# Designing a minibinder for ChpT

How does a small protein grip a surface that is partly greasy and partly charged? Our target is a histidine phosphotransferase ChpT C-terminal domain-containing protein from Rhodospirillales. The site combines a helical face rich in alanine and glycine with an acidic edge, where any polar contact must compete with water.

Target sequence: MVDQPENALDIRFAELLCARLCHDMAGAVGAAAAGAELLEDGFDAETAKMVSDSAGGAVARLKLFRAAFGPAGPEQSTQTVRDLCASYLDAAAASGGGKLVLGWTCGRDRLDGEAARLVLNLVLLARDALPRGGTVDVTIDAASRLDRAGVSVEFRGQGARLDDQTMRCLSEQSLPDGPREAQAWLTGKLVRKIGARTEVVTGENHGRIST

Starting binder, 94 residues: SLEFEASTFGVSVILRGGRVRARVEDDDYDIEFEGEYNYDDDDDDSDKELIEAADKLIEEIENEPKINGYNRLALIFKLKRIKFKAKQRIEARQ

Predicted complex (target, then binder):
């Protein structure tokens, strides 16, 4: 728990997560709005398709952030969680940097709300680590174990990087100073809530976060 | 006169004083494109030059690797609106 005397840390954390959400949404929403204005001047099927795609990208991002940043929901199928991740990564690739390919190995048919929320937050970290695209491989073990959630993500791609401050925030050894660090710090709190721990292994152009 | 301004979330296109400016102001980058056209008269030649300037900017934006896909698309849509309005003015004078 962060220091409470000023409540300033709670407010700062909320501001940083809000900034992350707003920044992530702005591109897709802005493109859809601009295209809709162009369509008012005259219908064009190509523009209409691009507006539809941009709006779809905004929806995919919002669905992921609502599930990742909000309270844990009910148990759901692993297919539903996988589809949310895939739709988000497709939308993220559309904002630039390169194609993102999702790999999915899951030994469970269902995920409880906390496990699902943790998976989504690990995917966000992996996406942030891939500025030029690449692969995001999610592995979910058949069962959790004492002190392990059984969820890991591996990311690989040119320029893949998880910097030291992000790792310190993920392990709750530093307070976040920016929107991405705040999301890493949130992920660390979720892992602790489950009673698990985080292990990070990084190398050139790749890394793995195991919980 | 031929003044236009459209902006959303750090993406803007401004038409003023014989200049067309397209800008993306983002946390990770701040990039501006600019074109010029003859704005002295509200006639077909001025509007044709504006269309040409907008087309050149669109090509530059399409070839700019640093701009993310959504911001690129928003800029191009805003420039296409400028072209459409210029074409309408030309058509209305006929």
């Amino acid at each position: 728990m962060v220091d409470q005397p000023e409540n300033a840390l709670d407010i700062r954390f909320a501001e940083l997560l809000c900034a992350r959400l707003c920044h992530d949404m702005a591109g897709a929403v802005g493109a859809a709005a601009a295209g809709a204005e162009l369509l008012e001047d005259g219908f064009d099927a190509e523009t209409a398709k691009m507006v539809s795609d941009s709006a779809g990208g905004a929806v995919a991002r919002l669905k992921l952030f609502r599930a990742a940043f909000g309270p844990a929901g009910p148990e759901q199928s692993t297919q539903t969680v996988r589809d949310l991740c895939a739709s988000y990564l497709d939308a993220a690739a559309a904002s630039g940097g390169g194609k993102l390919v999702l790999g999915w190995t899951c030994g469970r048919d269902r995920l409880d709300g906390e496990a699902a929320r943790l998976v989504l937050n690990l995917v966000l970290l992996a996406r942030d680590a891939l500025p030029r695209g690449g692969t995001v491989d999610v592995t979910i073990d058949a069962a959790s174990r004492l002190d392990r959630a059984g969820v890991s993500v591996e990311f690989r791609g040119q320029g893949a990087r998880l910097d030291d401050q992000t790792m310190r925030c993920l392990s709750e050894q530093s307070l976040p100073d920016g929107p991405r660090e705040a999301q890493a710090w949130l992920t660390g709190k979720l892992v602790r809530k489950i009673g698990a721990r985080t292990e990070v292994v990084t190398g050139e152009n790749h890394g793995r976060i195991s919980t | 006169s031929l003044e236009f301004e459209a902006s959303t979330f750090g993406v803007s296109v401004i038409l003023r004083g014989g200049r067309v400016r397209a800008r993306v102001e983002d946390d990770d980058y701040d990039i501006e494109f600019e074109g010029e056209y003859n704005y002295d008269d509200d006639d077909d030649d001025s509007d044709k030059e504006l269309i040409e300037a907008a087309d050149k900017l669109i090509e530059e934006i399409e070839n700019e690797p640093k701009i993310n896909g959504y911001n690129r698309l928003a800029l191009i849509f805003k420039l296409k609106r400028i072209k459409f309005k210029a074409k309408q003015r030309i058509e209305a004078r006929q």

Initially, the binder's second helix lays Y70, L73 and F77 against the nonpolar face, while its R81 and F84 reach the acidic edge. Nothing here is measured experimentally: structures and binding effects alike are computational predictions.

## Design 1: R81→Y

Problem: Is R81→Y, in the binder's second helix, predicted to improve binding, or is it a liability?

Solution: It is a large predicted liability. R81 rests against target E37 and L38 and forms salt bridges with E37 and D41. With tyrosine, no reliable bound arrangement emerges, so we cannot compare contacts. Lost charge pairing is a plausible cause. The start remains the running best.

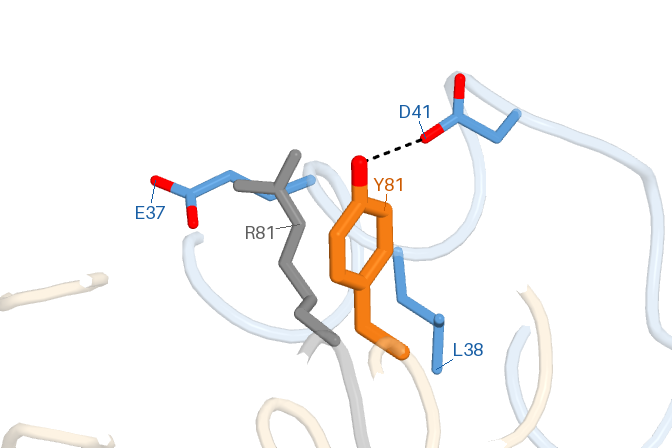
R81→Y near target E37, L38 and D41, with the old side chain gray, the new one orange and target residues blue. Dashes in these pictures mark polar contacts in a single prediction; the text counts only contacts that most of the models share.

## Design 2: F84→R

Problem: Is the F84→R variant, changed one turn farther along, predicted to bind worse than the running best?

Solution: No, it is predicted to be far better. Phenylalanine only leans against target D41. Arginine contacts L38, D41 and G42, hydrogen-bonds to the backbones of L38 and G42, and forms a salt bridge with loop residue D44. Binder K85 also gains a salt bridge to D41, and binder Q88 a hydrogen bond to its backbone.

A long, positive hydrogen-bond donor seems to suit this acidic corner better than an aromatic ring. This design becomes the running best.

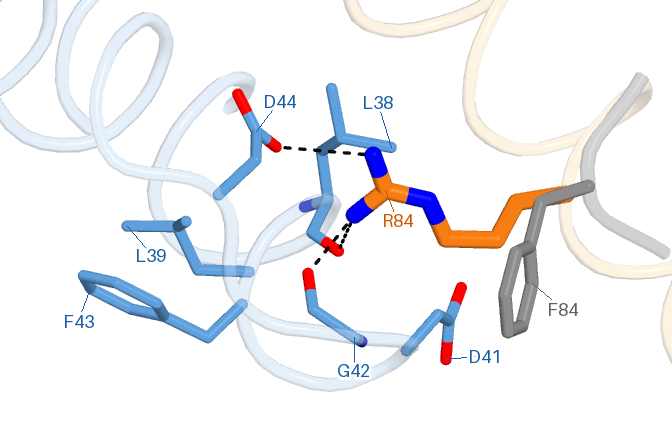
F84→R beside target L38, D41, G42 and D44.

## Design 3: R81→L

Problem: Up, down or flat: how does R81→L affect predicted binding?

Solution: Down. Leucine touches target E37, L38 and D41 but cannot form salt bridges, and binder F77 loses L38. Other contacts appear, including a salt bridge from binder R84 to D41, yet apparently fail to compensate. We keep R81.

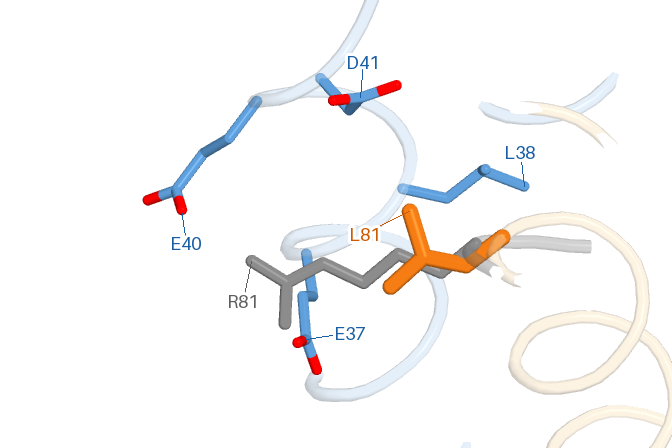
R81→L near target E37, L38 and D41.

## Design 4: R81→I

Problem: What is the effect of R81→I on predicted affinity?

Solution: Predicted affinity decreases sharply. Isoleucine still meets target E37 and L38, without the charge pairing. Binder K78 loses target A34, R84 loses D44, and Q88 loses its hydrogen bond to D41. Branching close to the backbone suits helices poorly, which may explain why isoleucine fares worse than leucine. R81 stays.

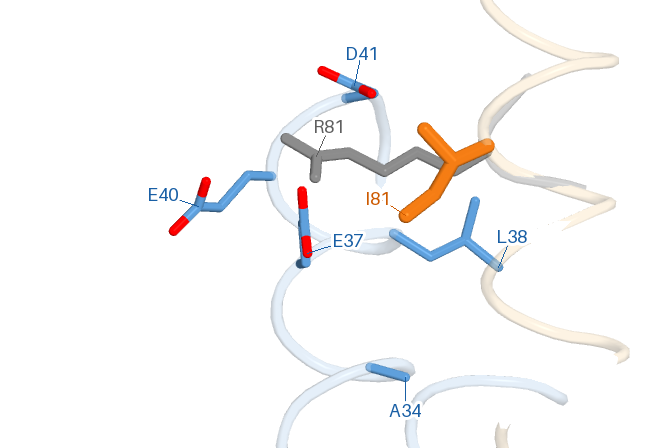
R81→I near target E37, L38 and D41.

## Design 5: K85→R

Problem: What is the verdict on K85→R, in the same helix: tighter, looser or the same predicted binding?

Solution: Tighter, by prediction. Both side chains lie against target D41 and form a salt bridge with it, so the contacts alone do not explain the gain. Arginine's flat guanidinium group may engage the carboxylate more favorably. The running best now carries F84→R and K85→R.

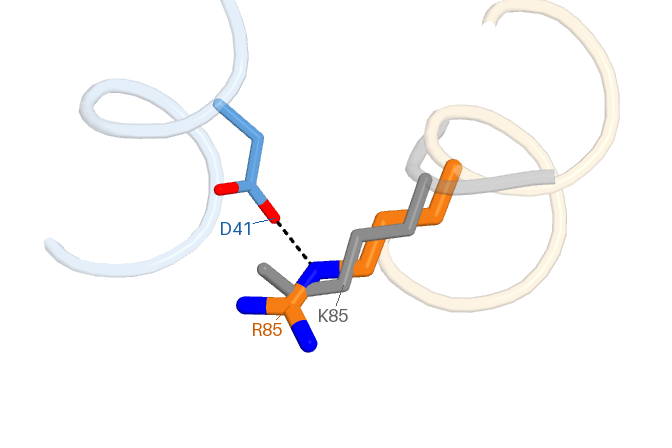
K85→R beside target D41.

## Design 6: R85→N

Problem: Is R85→N expected to improve binding, or is it a liability?

Solution: It is a predicted liability. Short, neutral asparagine only grazes target D41, and the salt bridge disappears. Polarity alone seems insufficient without reach and charge. We retain R85.

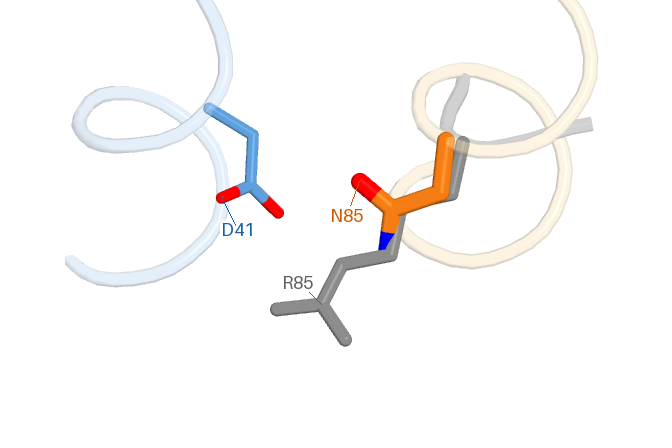
R85→N beside target D41.

## Design 7: Q88→M

Problem: Is the Q88→M variant, changed farther along that helix, modelled to bind worse than the running best?

Solution: No, it is predicted to be about equivalent. Glutamine hydrogen-bonds to the backbone of target D41, whereas methionine hardly reaches that residue. This peripheral bond appears dispensable, perhaps because water readily replaces it. Q88 stays.

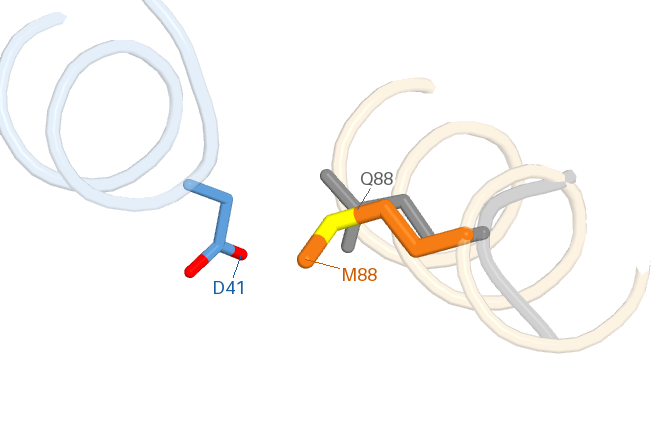
Q88→M beside target D41.

## Design 8: R84→N

Problem: Does R84→N send predicted binding up, send it down, or leave it flat?

Solution: Down. Asparagine just brushes target L38, giving up arginine's backbone hydrogen bonds and its salt bridge to D44. Binder R81 also loses its salt bridge to D41, and R85 no longer nestles against that residue. R84 may therefore help position its neighbors, and we keep it.

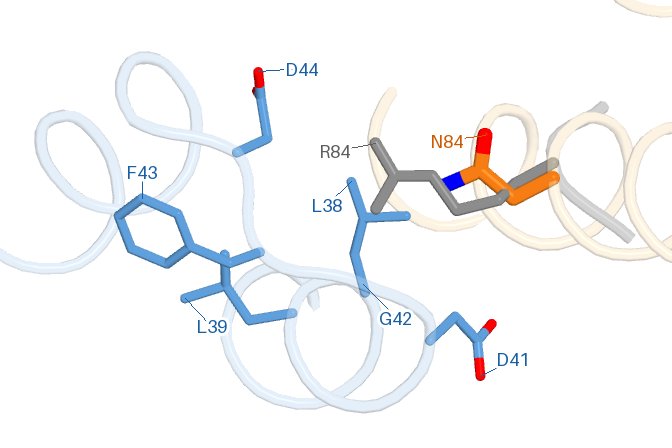
R84→N near target L38, D41, G42 and D44.

## Design 9: Q88→K

Problem: How does Q88→K affect the binder's computed affinity?

Solution: It has no discernible effect on computed affinity. Lysine preserves the hydrogen bond to target D41's backbone but adds no salt bridge. Extra positive charge seems of little use without a direct partner. The running best is unchanged.

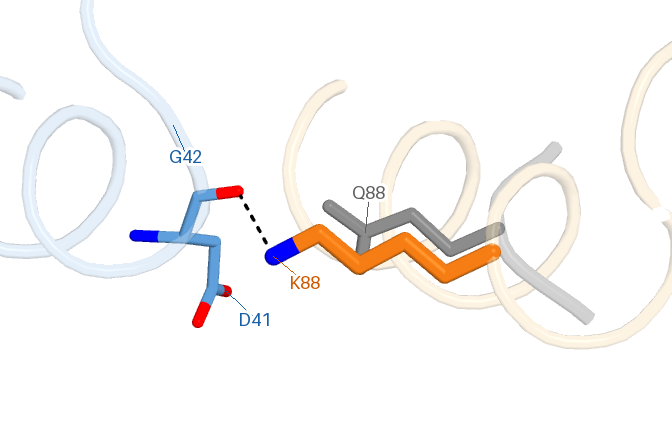
Q88→K near target D41 and G42.

## Design 10: D26→T

Problem: With D26→T, in the binder's third strand, is predicted binding tighter, looser or the same?

Solution: About the same. Aspartate hydrogen-bonds to target H23, while threonine holds no consistent contact with the target. That bond evidently contributes little to predicted binding. The mutation is not carried forward.

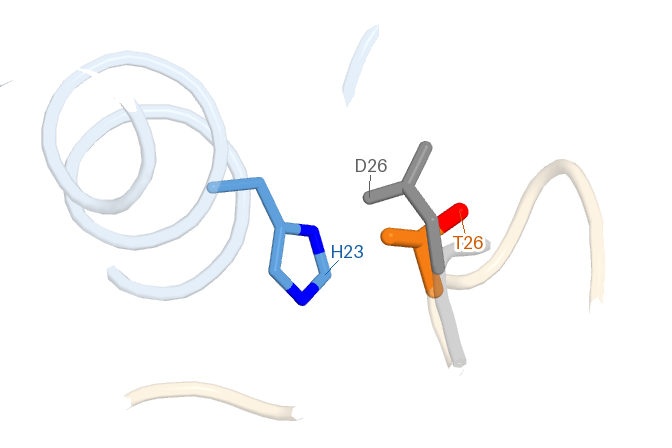
D26→T near target H23.

## Design 11: A74→M

Problem: Does A74→M, in the binder's second helix, improve modelled binding, or is it a liability?

Solution: Neither; it is predicted to be neutral. Alanine skims target G30, A31 and A34, while methionine settles against G30 and A31. However, binder F77 loses A31, K78 loses A34, and D26 loses H23. The added bulk may simply trade some contacts for others. A74 stays.

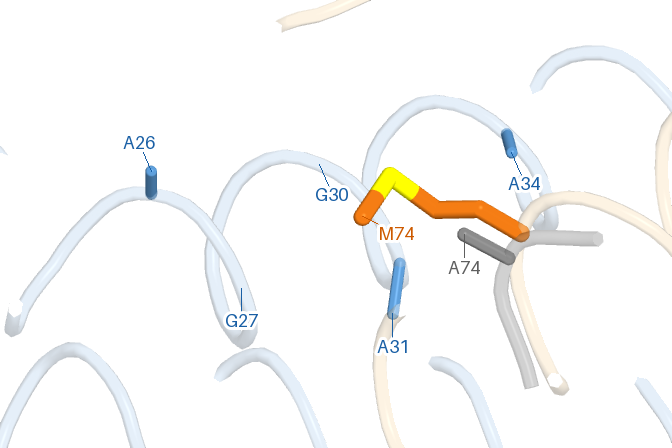
A74→M facing target G30, A31 and A34.

## Design 12: R81→K

Problem: Is the R81→K variant expected to bind worse than the running best?

Solution: No, it is predicted to be roughly equivalent. Lysine keeps the salt bridge to target D41 and replaces the one to E37 with a hydrogen bond to that residue's backbone. Both position 81 and binder F77 lose contact with L38. Set beside the uncharged replacements, this suggests that a positive group on a flexible chain is what matters. We keep R81.

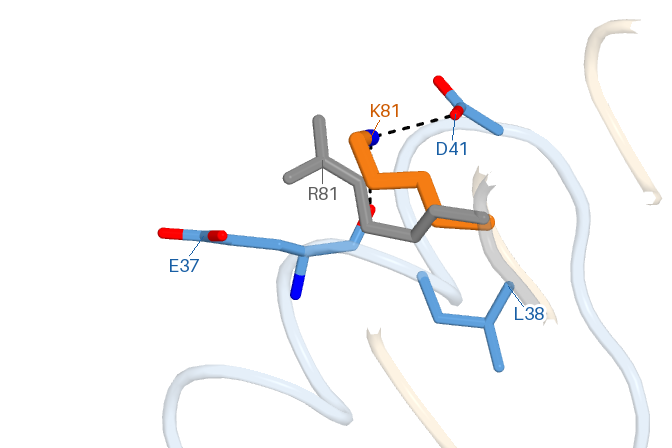
R81→K near target E37, L38 and D41.

## Design 13: K78→W

Problem: Up, down or flat: what does K78→W, in the second helix, do to predicted binding?

Solution: Flat. Tryptophan keeps lysine's contact with target A34 and adds a hydrogen bond to E37. Binder R81 gains bonds to E40 and the E37 backbone, and binder T8 meets G30. Meanwhile, binder F9 loses G30 and F77 loses L38. Gains and losses may cancel, and K78 stays.

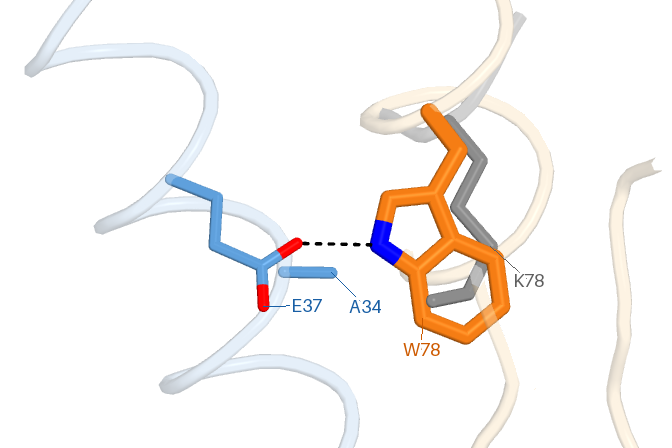
K78→W beside target A34 and E37.

## Design 14: D27→Q

Problem: What effect does D27→Q, in a binder loop, have on expected affinity?

Solution: Expected affinity is essentially unchanged. Aspartate scarcely meets target H23, and the longer glutamine rests against it. As with D26→T, altering contact with this histidine seems to matter little. We retain D27.

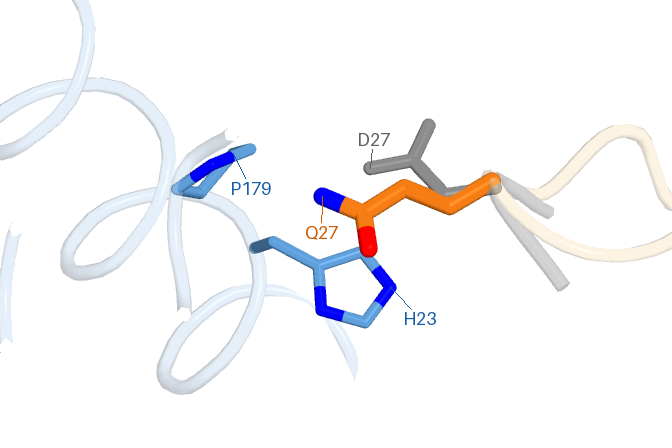
D27→Q near target H23 and P179.

## Design 15: R81→Y

Problem: With R84 and R85 now present, does R81→Y give tighter, looser or the same predicted binding?

Solution: Much looser, by prediction. Tyrosine touches target D41 but loses E37, L38 and the salt bridges. Binder F77 also loses A31, R85 its close fit against D41, and Q88 its hydrogen bond. Neighboring arginines apparently cannot substitute for a positive charge at position 81. The mutation is dropped.

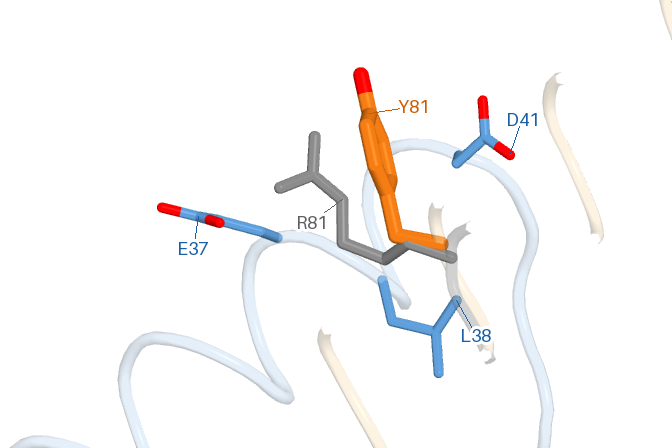
R81→Y near target E37, L38 and D41.

## What this target wants

The best design overall is design 5, carrying F84→R and K85→R. It has a confidently modelled interface and is predicted to bind far better than the start.

Final sequence: SLEFEASTFGVSVILRGGRVRARVEDDDYDIEFEGEYNYDDDDDDSDKELIEAADKLIEEIENEPKINGYNRLALIFKLKRIKRRAKQRIEARQ

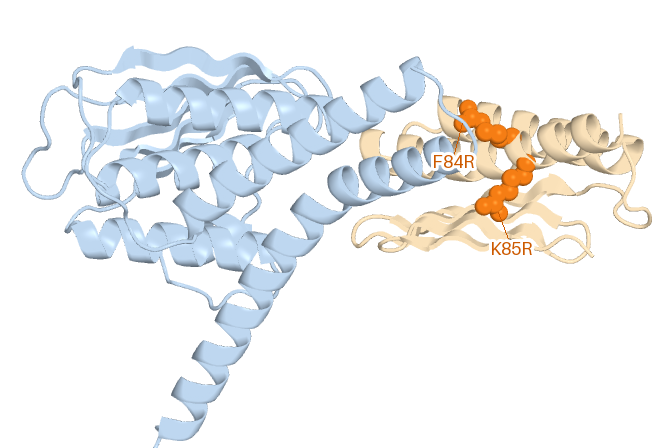
The whole final complex, with the target pale blue, the binder pale orange and the side chains that differ from the start as orange spheres.

In the model, binder F9, Y70, L73 and F77 cover the largely nonpolar face, and G69 makes a backbone hydrogen bond with target S95. None of these is mutated here, so their importance is inferred from contacts alone.

At the acidic edge, the predictions favor long, positive side chains on the binder: arginine or lysine at 81, facing target E37 and D41; arginine at 84, reaching D44 and the L38 and G42 backbones; and arginine over lysine at 85, paired with D41. They disfavor tyrosine, leucine or isoleucine at 81, phenylalanine at 84, and asparagine at 84 or 85. The mutations tried at 26, 27, 74, 78 and 88 leave predicted binding about level, so the predictions favor placing charge where it pairs directly over simply adding contacts.